User: A leucine sits on a target loop, right beside an aspartate, at the site this minibinder is meant to cover. The target is RimI, the ribosomal protein S18 acetylase from Arthrobacter.

Target sequence: MVPSFTLRPPLPSDVESLAVLHVRCWREAYGHLLPEEFFTEERLESRRRLWTMLTASAAAAPQGQTKAAQTIRVAEAAGEVVGFAGGGAPLDPEEAALGQNLSMLYLRQDFHGSGAGQALFDAVLPSGPAFLWVAKDNPRAQSFYRRNGFALDGTEDVLEDFGRITEARMVRR

Starting binder: MIIYLQDPDSGTPYVLFRKNGKIVKYLNLDTREYKDLPPGMDEDDAVKFIEKREGVTLNVEPT

How do they meet?

Advisor: All structures and binding effects here are predictions, with no binder made or tested. That leucine, target L91, lies against binder I2, V15 and F17. Binder K25 pairs with target D92 and E94, while binder Y4 rests on target L50, M53, L54 and A68.

User: What does the binder mutation K19R do on strand 2?

Advisor: Predicted stability stays about the same. Lysine grazes target D157, whereas arginine forms salt bridges with D92 and E94. Binder K25 already pairs with both, which may limit the benefit. Only improvements are kept, so the start remains the best design so far.

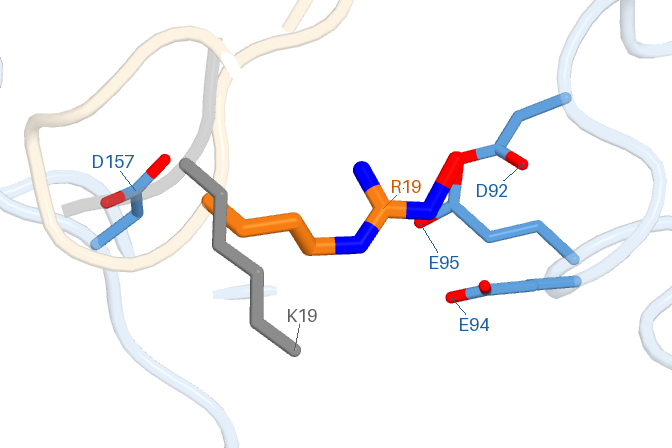
K19R, with the old side chain gray, the new one orange, and target D92, E94, E95 and D157 blue. In every panel, a dashed line is a polar contact in that particular model; the discussion ignores those that don't recur across predictions.

User: And D30Y, in a loop?

Advisor: It is predicted to destabilize the complex. Tyrosine cannot replace aspartate's salt bridge to target K67, a plausible cause, though this candidate cannot be placed reliably on the target.

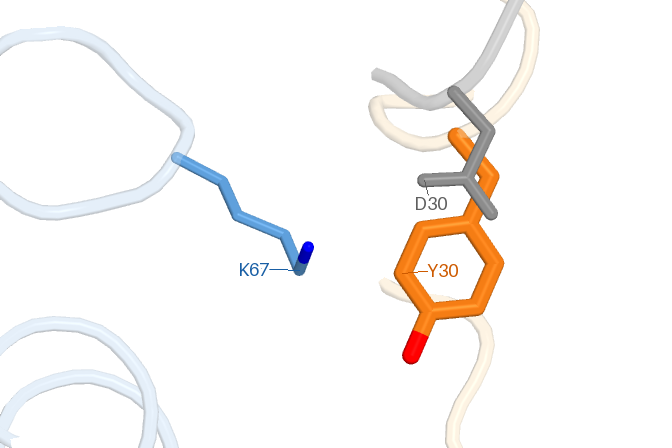
D30Y with target K67.

User: What about Y34D on strand 4?

Advisor: Little change in stability is expected. Tyrosine's hydrogen bond to the target's L91 backbone and its contact with P93 disappear. The binder shifts, losing other bonds but bringing its I2 against target Q70 and S103, perhaps in compensation.

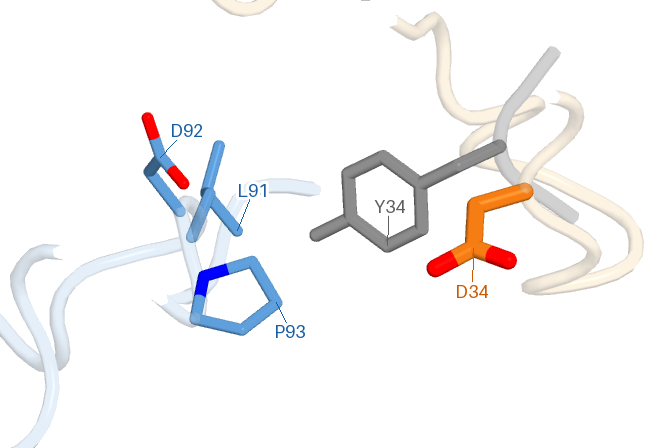
Y34D with target L91, D92 and P93.

User: How does E61D fare on strand 5?

Advisor: It is predicted to be neutral. Glutamate only brushes target E42 and R49, so little seems lost when the shorter aspartate makes no lasting contact.

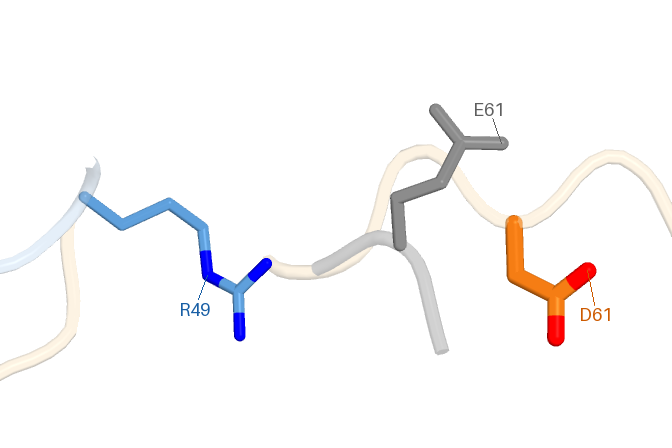
E61D with target R49.

User: And D44K, in the helix?

Advisor: This mutation is predicted to stabilize the complex and joins the best design so far. Neither side chain holds the target, but binder R18, E43 and E61 gain contacts with target D157, D161 and S46, respectively, while a backbone bond to target V158 goes. Positive charge may suit the acidic surface around D161 from a distance.

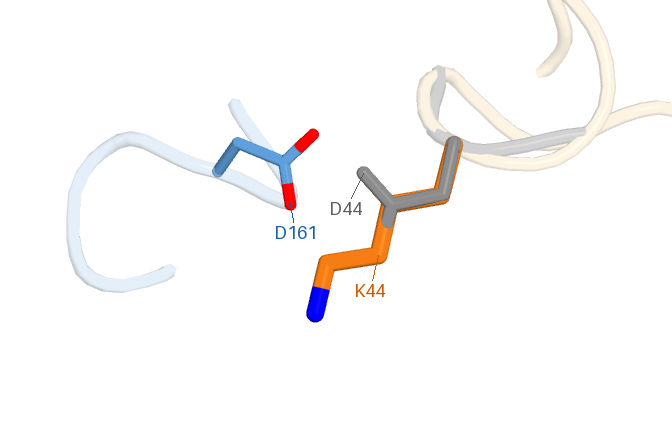
D44K with target D161, the old binder laid onto the new pose.

User: What happens with F17R on strand 2?

Advisor: The prediction is a destabilized complex. Arginine gains salt bridges to target D92 and E94 but gives up phenylalanine's contact with L91. Binder K25 loses its bridge to D92, suggesting competition, and binder Y34 loses its backbone bond to L91.

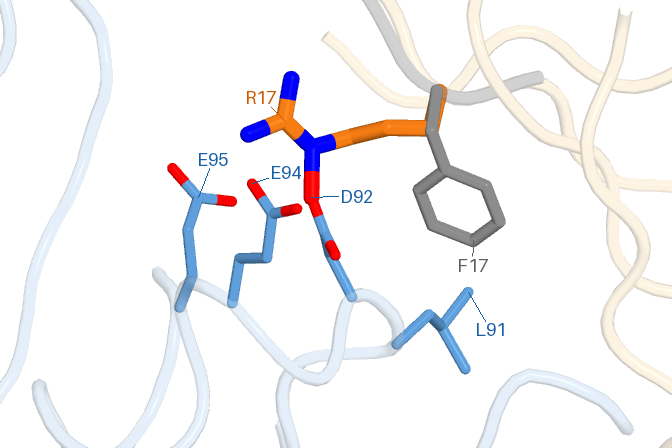
F17R with target L91, D92, E94 and E95.

User: And F17Y?

Advisor: Tyrosine is predicted to destabilize the complex greatly. Its added hydroxyl might fit poorly where phenylalanine meets target L91 and D92, but there is no dependable structure to show this.

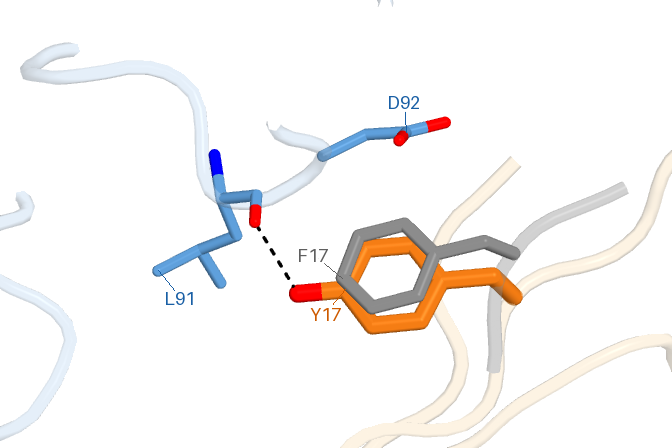
F17Y with target L91 and D92.

User: What does K25R do on strand 3?

Advisor: Computed stability hardly moves. Arginine keeps lysine's salt bridges to target D92 and E94 and leans on E94, so either positive side chain seems to serve.

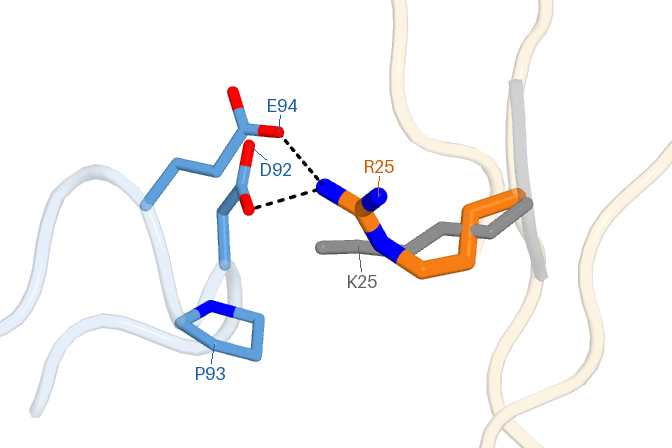
K25R with target D92, P93 and E94.

User: How about F17H?

Advisor: Strong destabilization is predicted. A smaller, more polar ring replaces the one covering target L91 and D92, but the binder's placement is too uncertain to reveal a cause.

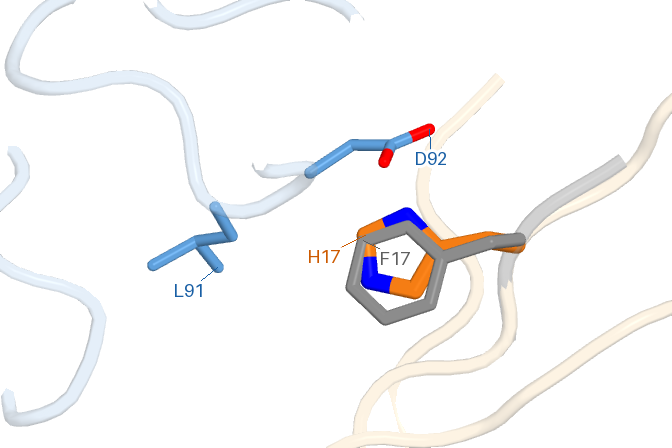
F17H with target L91 and D92.

User: And F17N?

Advisor: This candidate is predicted to be about as stable as the best design so far. Asparagine still touches target D92 and trades packing against L91 for a hydrogen bond to its backbone, while binder Y34 settles against L91. Exact fit may matter more here than having a ring.

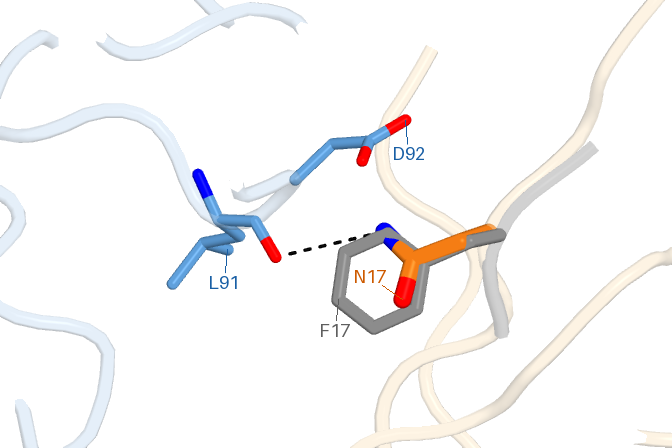
F17N with target L91 and D92.

User: What about E43L in the helix?

Advisor: No real change is predicted. Leucine removes a negative charge near target D161 but scarcely reaches that residue, and contacts with target L50 and R47 lapse elsewhere. These effects may cancel.

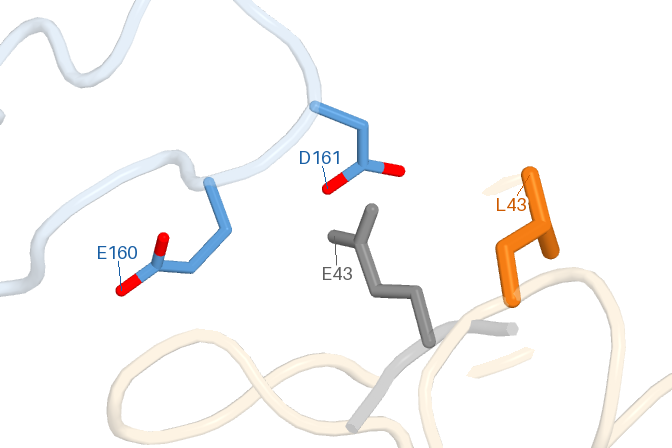
E43L with target E160 and D161.

User: And E43N?

Advisor: Predicted stability is again level. Asparagine only skims target E160 and D161, and contacts with D157 and R47 are lost elsewhere. Removing the like charge is apparently not enough.

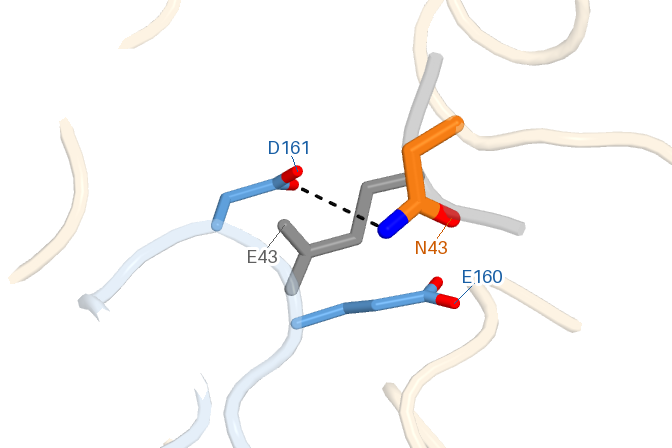
E43N with target E160 and D161.

User: What does I2E do near the N-terminus?

Advisor: It leaves modelled stability much as it is. Isoleucine rests on target L91 and S103, while glutamate merely grazes L91 and N101. More contacts go than arrive elsewhere, so they do not explain the tolerance.

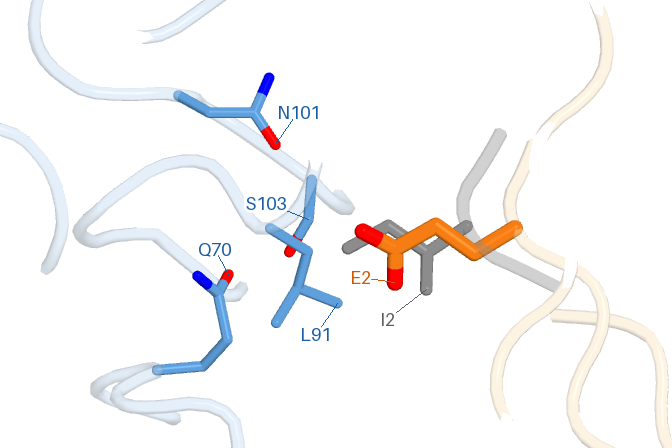
I2E with target Q70, L91, N101 and S103.

User: How does R18N fare on strand 2?

Advisor: The expected effect is negligible. Arginine's contact with target D157 mostly fades, but binder N20 takes it up and hydrogen-bonds to the target's V158 backbone, possibly making up the difference.

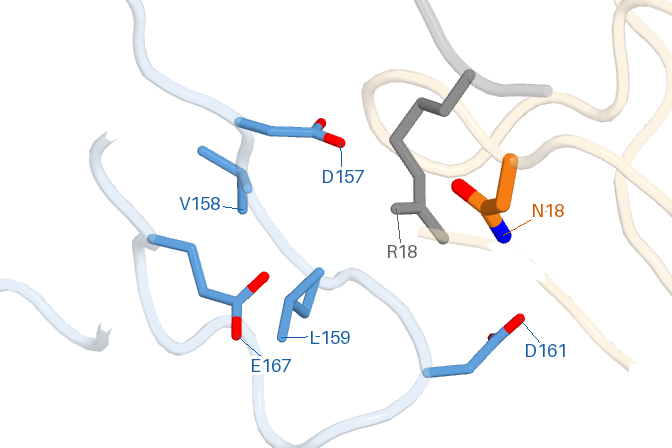
R18N with target D157, V158, L159, D161 and E167.

User: And E61L on strand 5?

Advisor: Leucine is predicted to stabilize the complex greatly, and it joins D44K in the best design so far. With D44K present, glutamate hydrogen-bonds to target S46, pairs with R49 and touches L50. Leucine gives up the polar bonds but nestles against all three and M53, so this helix face seems to prefer nonpolar cover. Binder I2 also reaches target Q70, and the backbone of binder T63 bonds to target Y106.

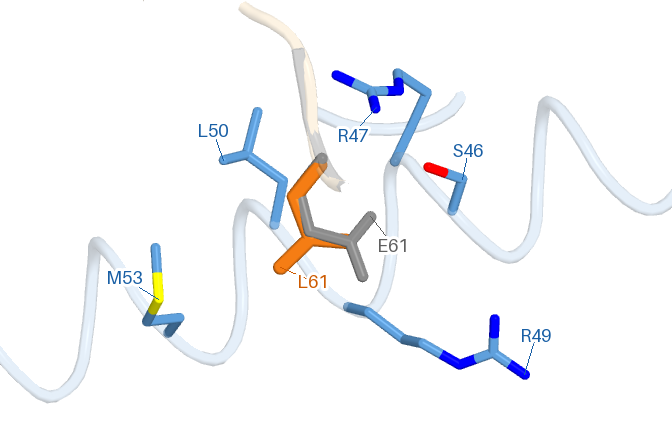
E61L with target S46, R47, R49, L50 and M53.

User: What about Y4R on strand 1?

Advisor: It is predicted to destabilize the complex severely. Tyrosine spans target L50, M53, L54 and A68, while arginine retains only M53, and binder M1 and I2 lose contacts too. A flexible, charged side chain is probably a poor lid for this hydrophobic patch.

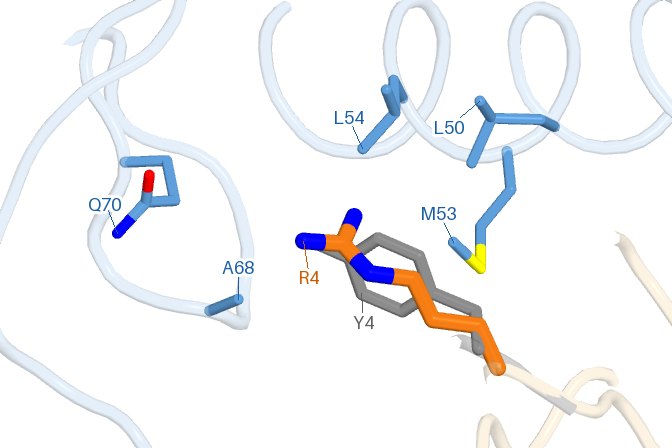
Y4R with target L50, M53, L54, A68 and Q70.

User: And R32D on strand 4?

Advisor: The modelled complex is sharply destabilized. Arginine hydrogen-bonds to the target's K67 backbone, whereas aspartate, short and unable to donate that bond, finds no lasting partner. That loss may spread, since binder M1 also releases target F162 and E167.

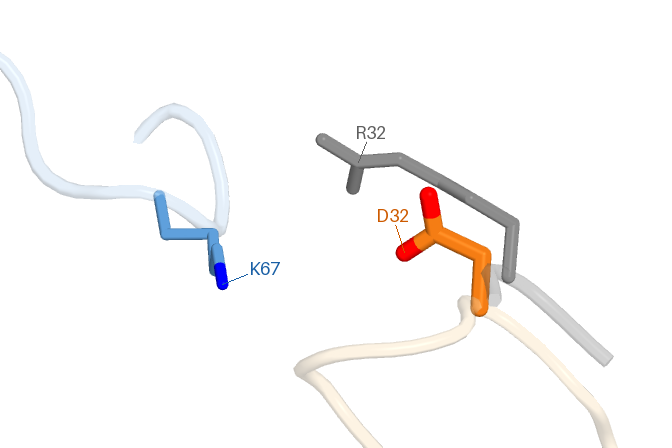
R32D with target K67.

User: What happens with I3T on strand 1?

Advisor: Threonine is predicted to stabilize the complex, so it enters the best design so far. Neither residue touches the target consistently, and the contacts leave the gain unexplained.

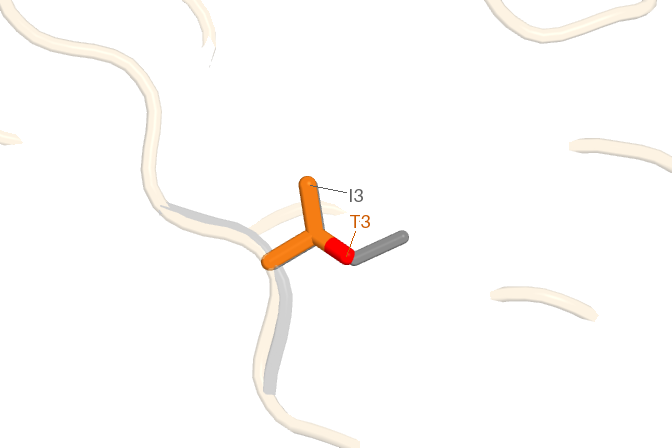
I3T, with no target residue close enough to be drawn.

User: And V15L on strand 2?

Advisor: A large destabilization is expected. Both side chains touch target L91, and binder L27 now joins them, but binder I2 loses target L91 and Q70, and binder R18 loses target L159. The extra bulk may crowd a snug arrangement.

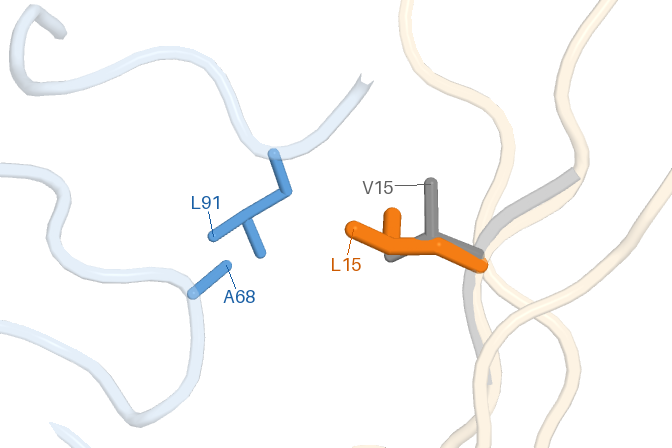
V15L with target A68 and L91.

User: Which design is best overall?

Advisor: It is I3T+D44K+E61L, predicted to form a far more stable complex than the start, with a confidently modelled interface.

Final binder: MITYLQDPDSGTPYVLFRKNGKIVKYLNLDTREYKDLPPGMDEKDAVKFIEKREGVTLNVLPT

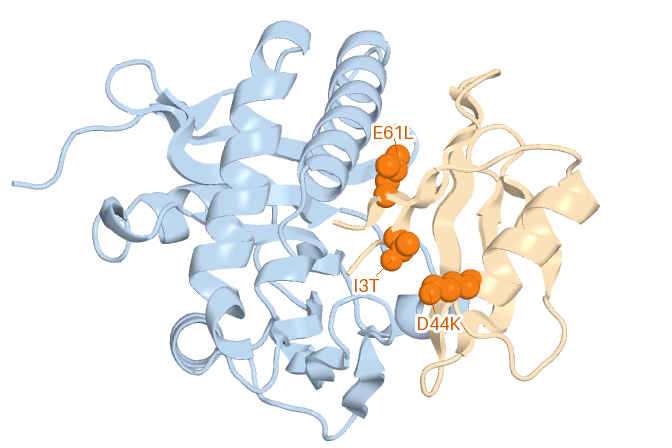
The whole final complex, target pale blue and binder pale orange, with side chains that differ from the start as orange spheres.

User: What does this target want from a binder?

Advisor: The predictions favor hydrophobic cover for the target helix bearing L50 and M53, supplied by binder Y4 and L61. Around target L91 they favor a close fit, with a small valine at binder position 15 and phenylalanine at 17, where asparagine is also tolerated.

Among polar contacts, they favor keeping binder D30 and R32 at target K67, and either lysine or arginine serves at binder position 25, facing target D92 and E94. Binder K44 and T3 are predicted to help without steady contact. Binder positions 2, 18, 19, 34 and 43 tolerate the mutations tried.

The predictions argue against arginine at binder position 4, extra bulk at 15, and arginine, tyrosine or histidine at 17. They also give no reason to add salt bridges to target D92 and E94, least of all at the cost of covering L91.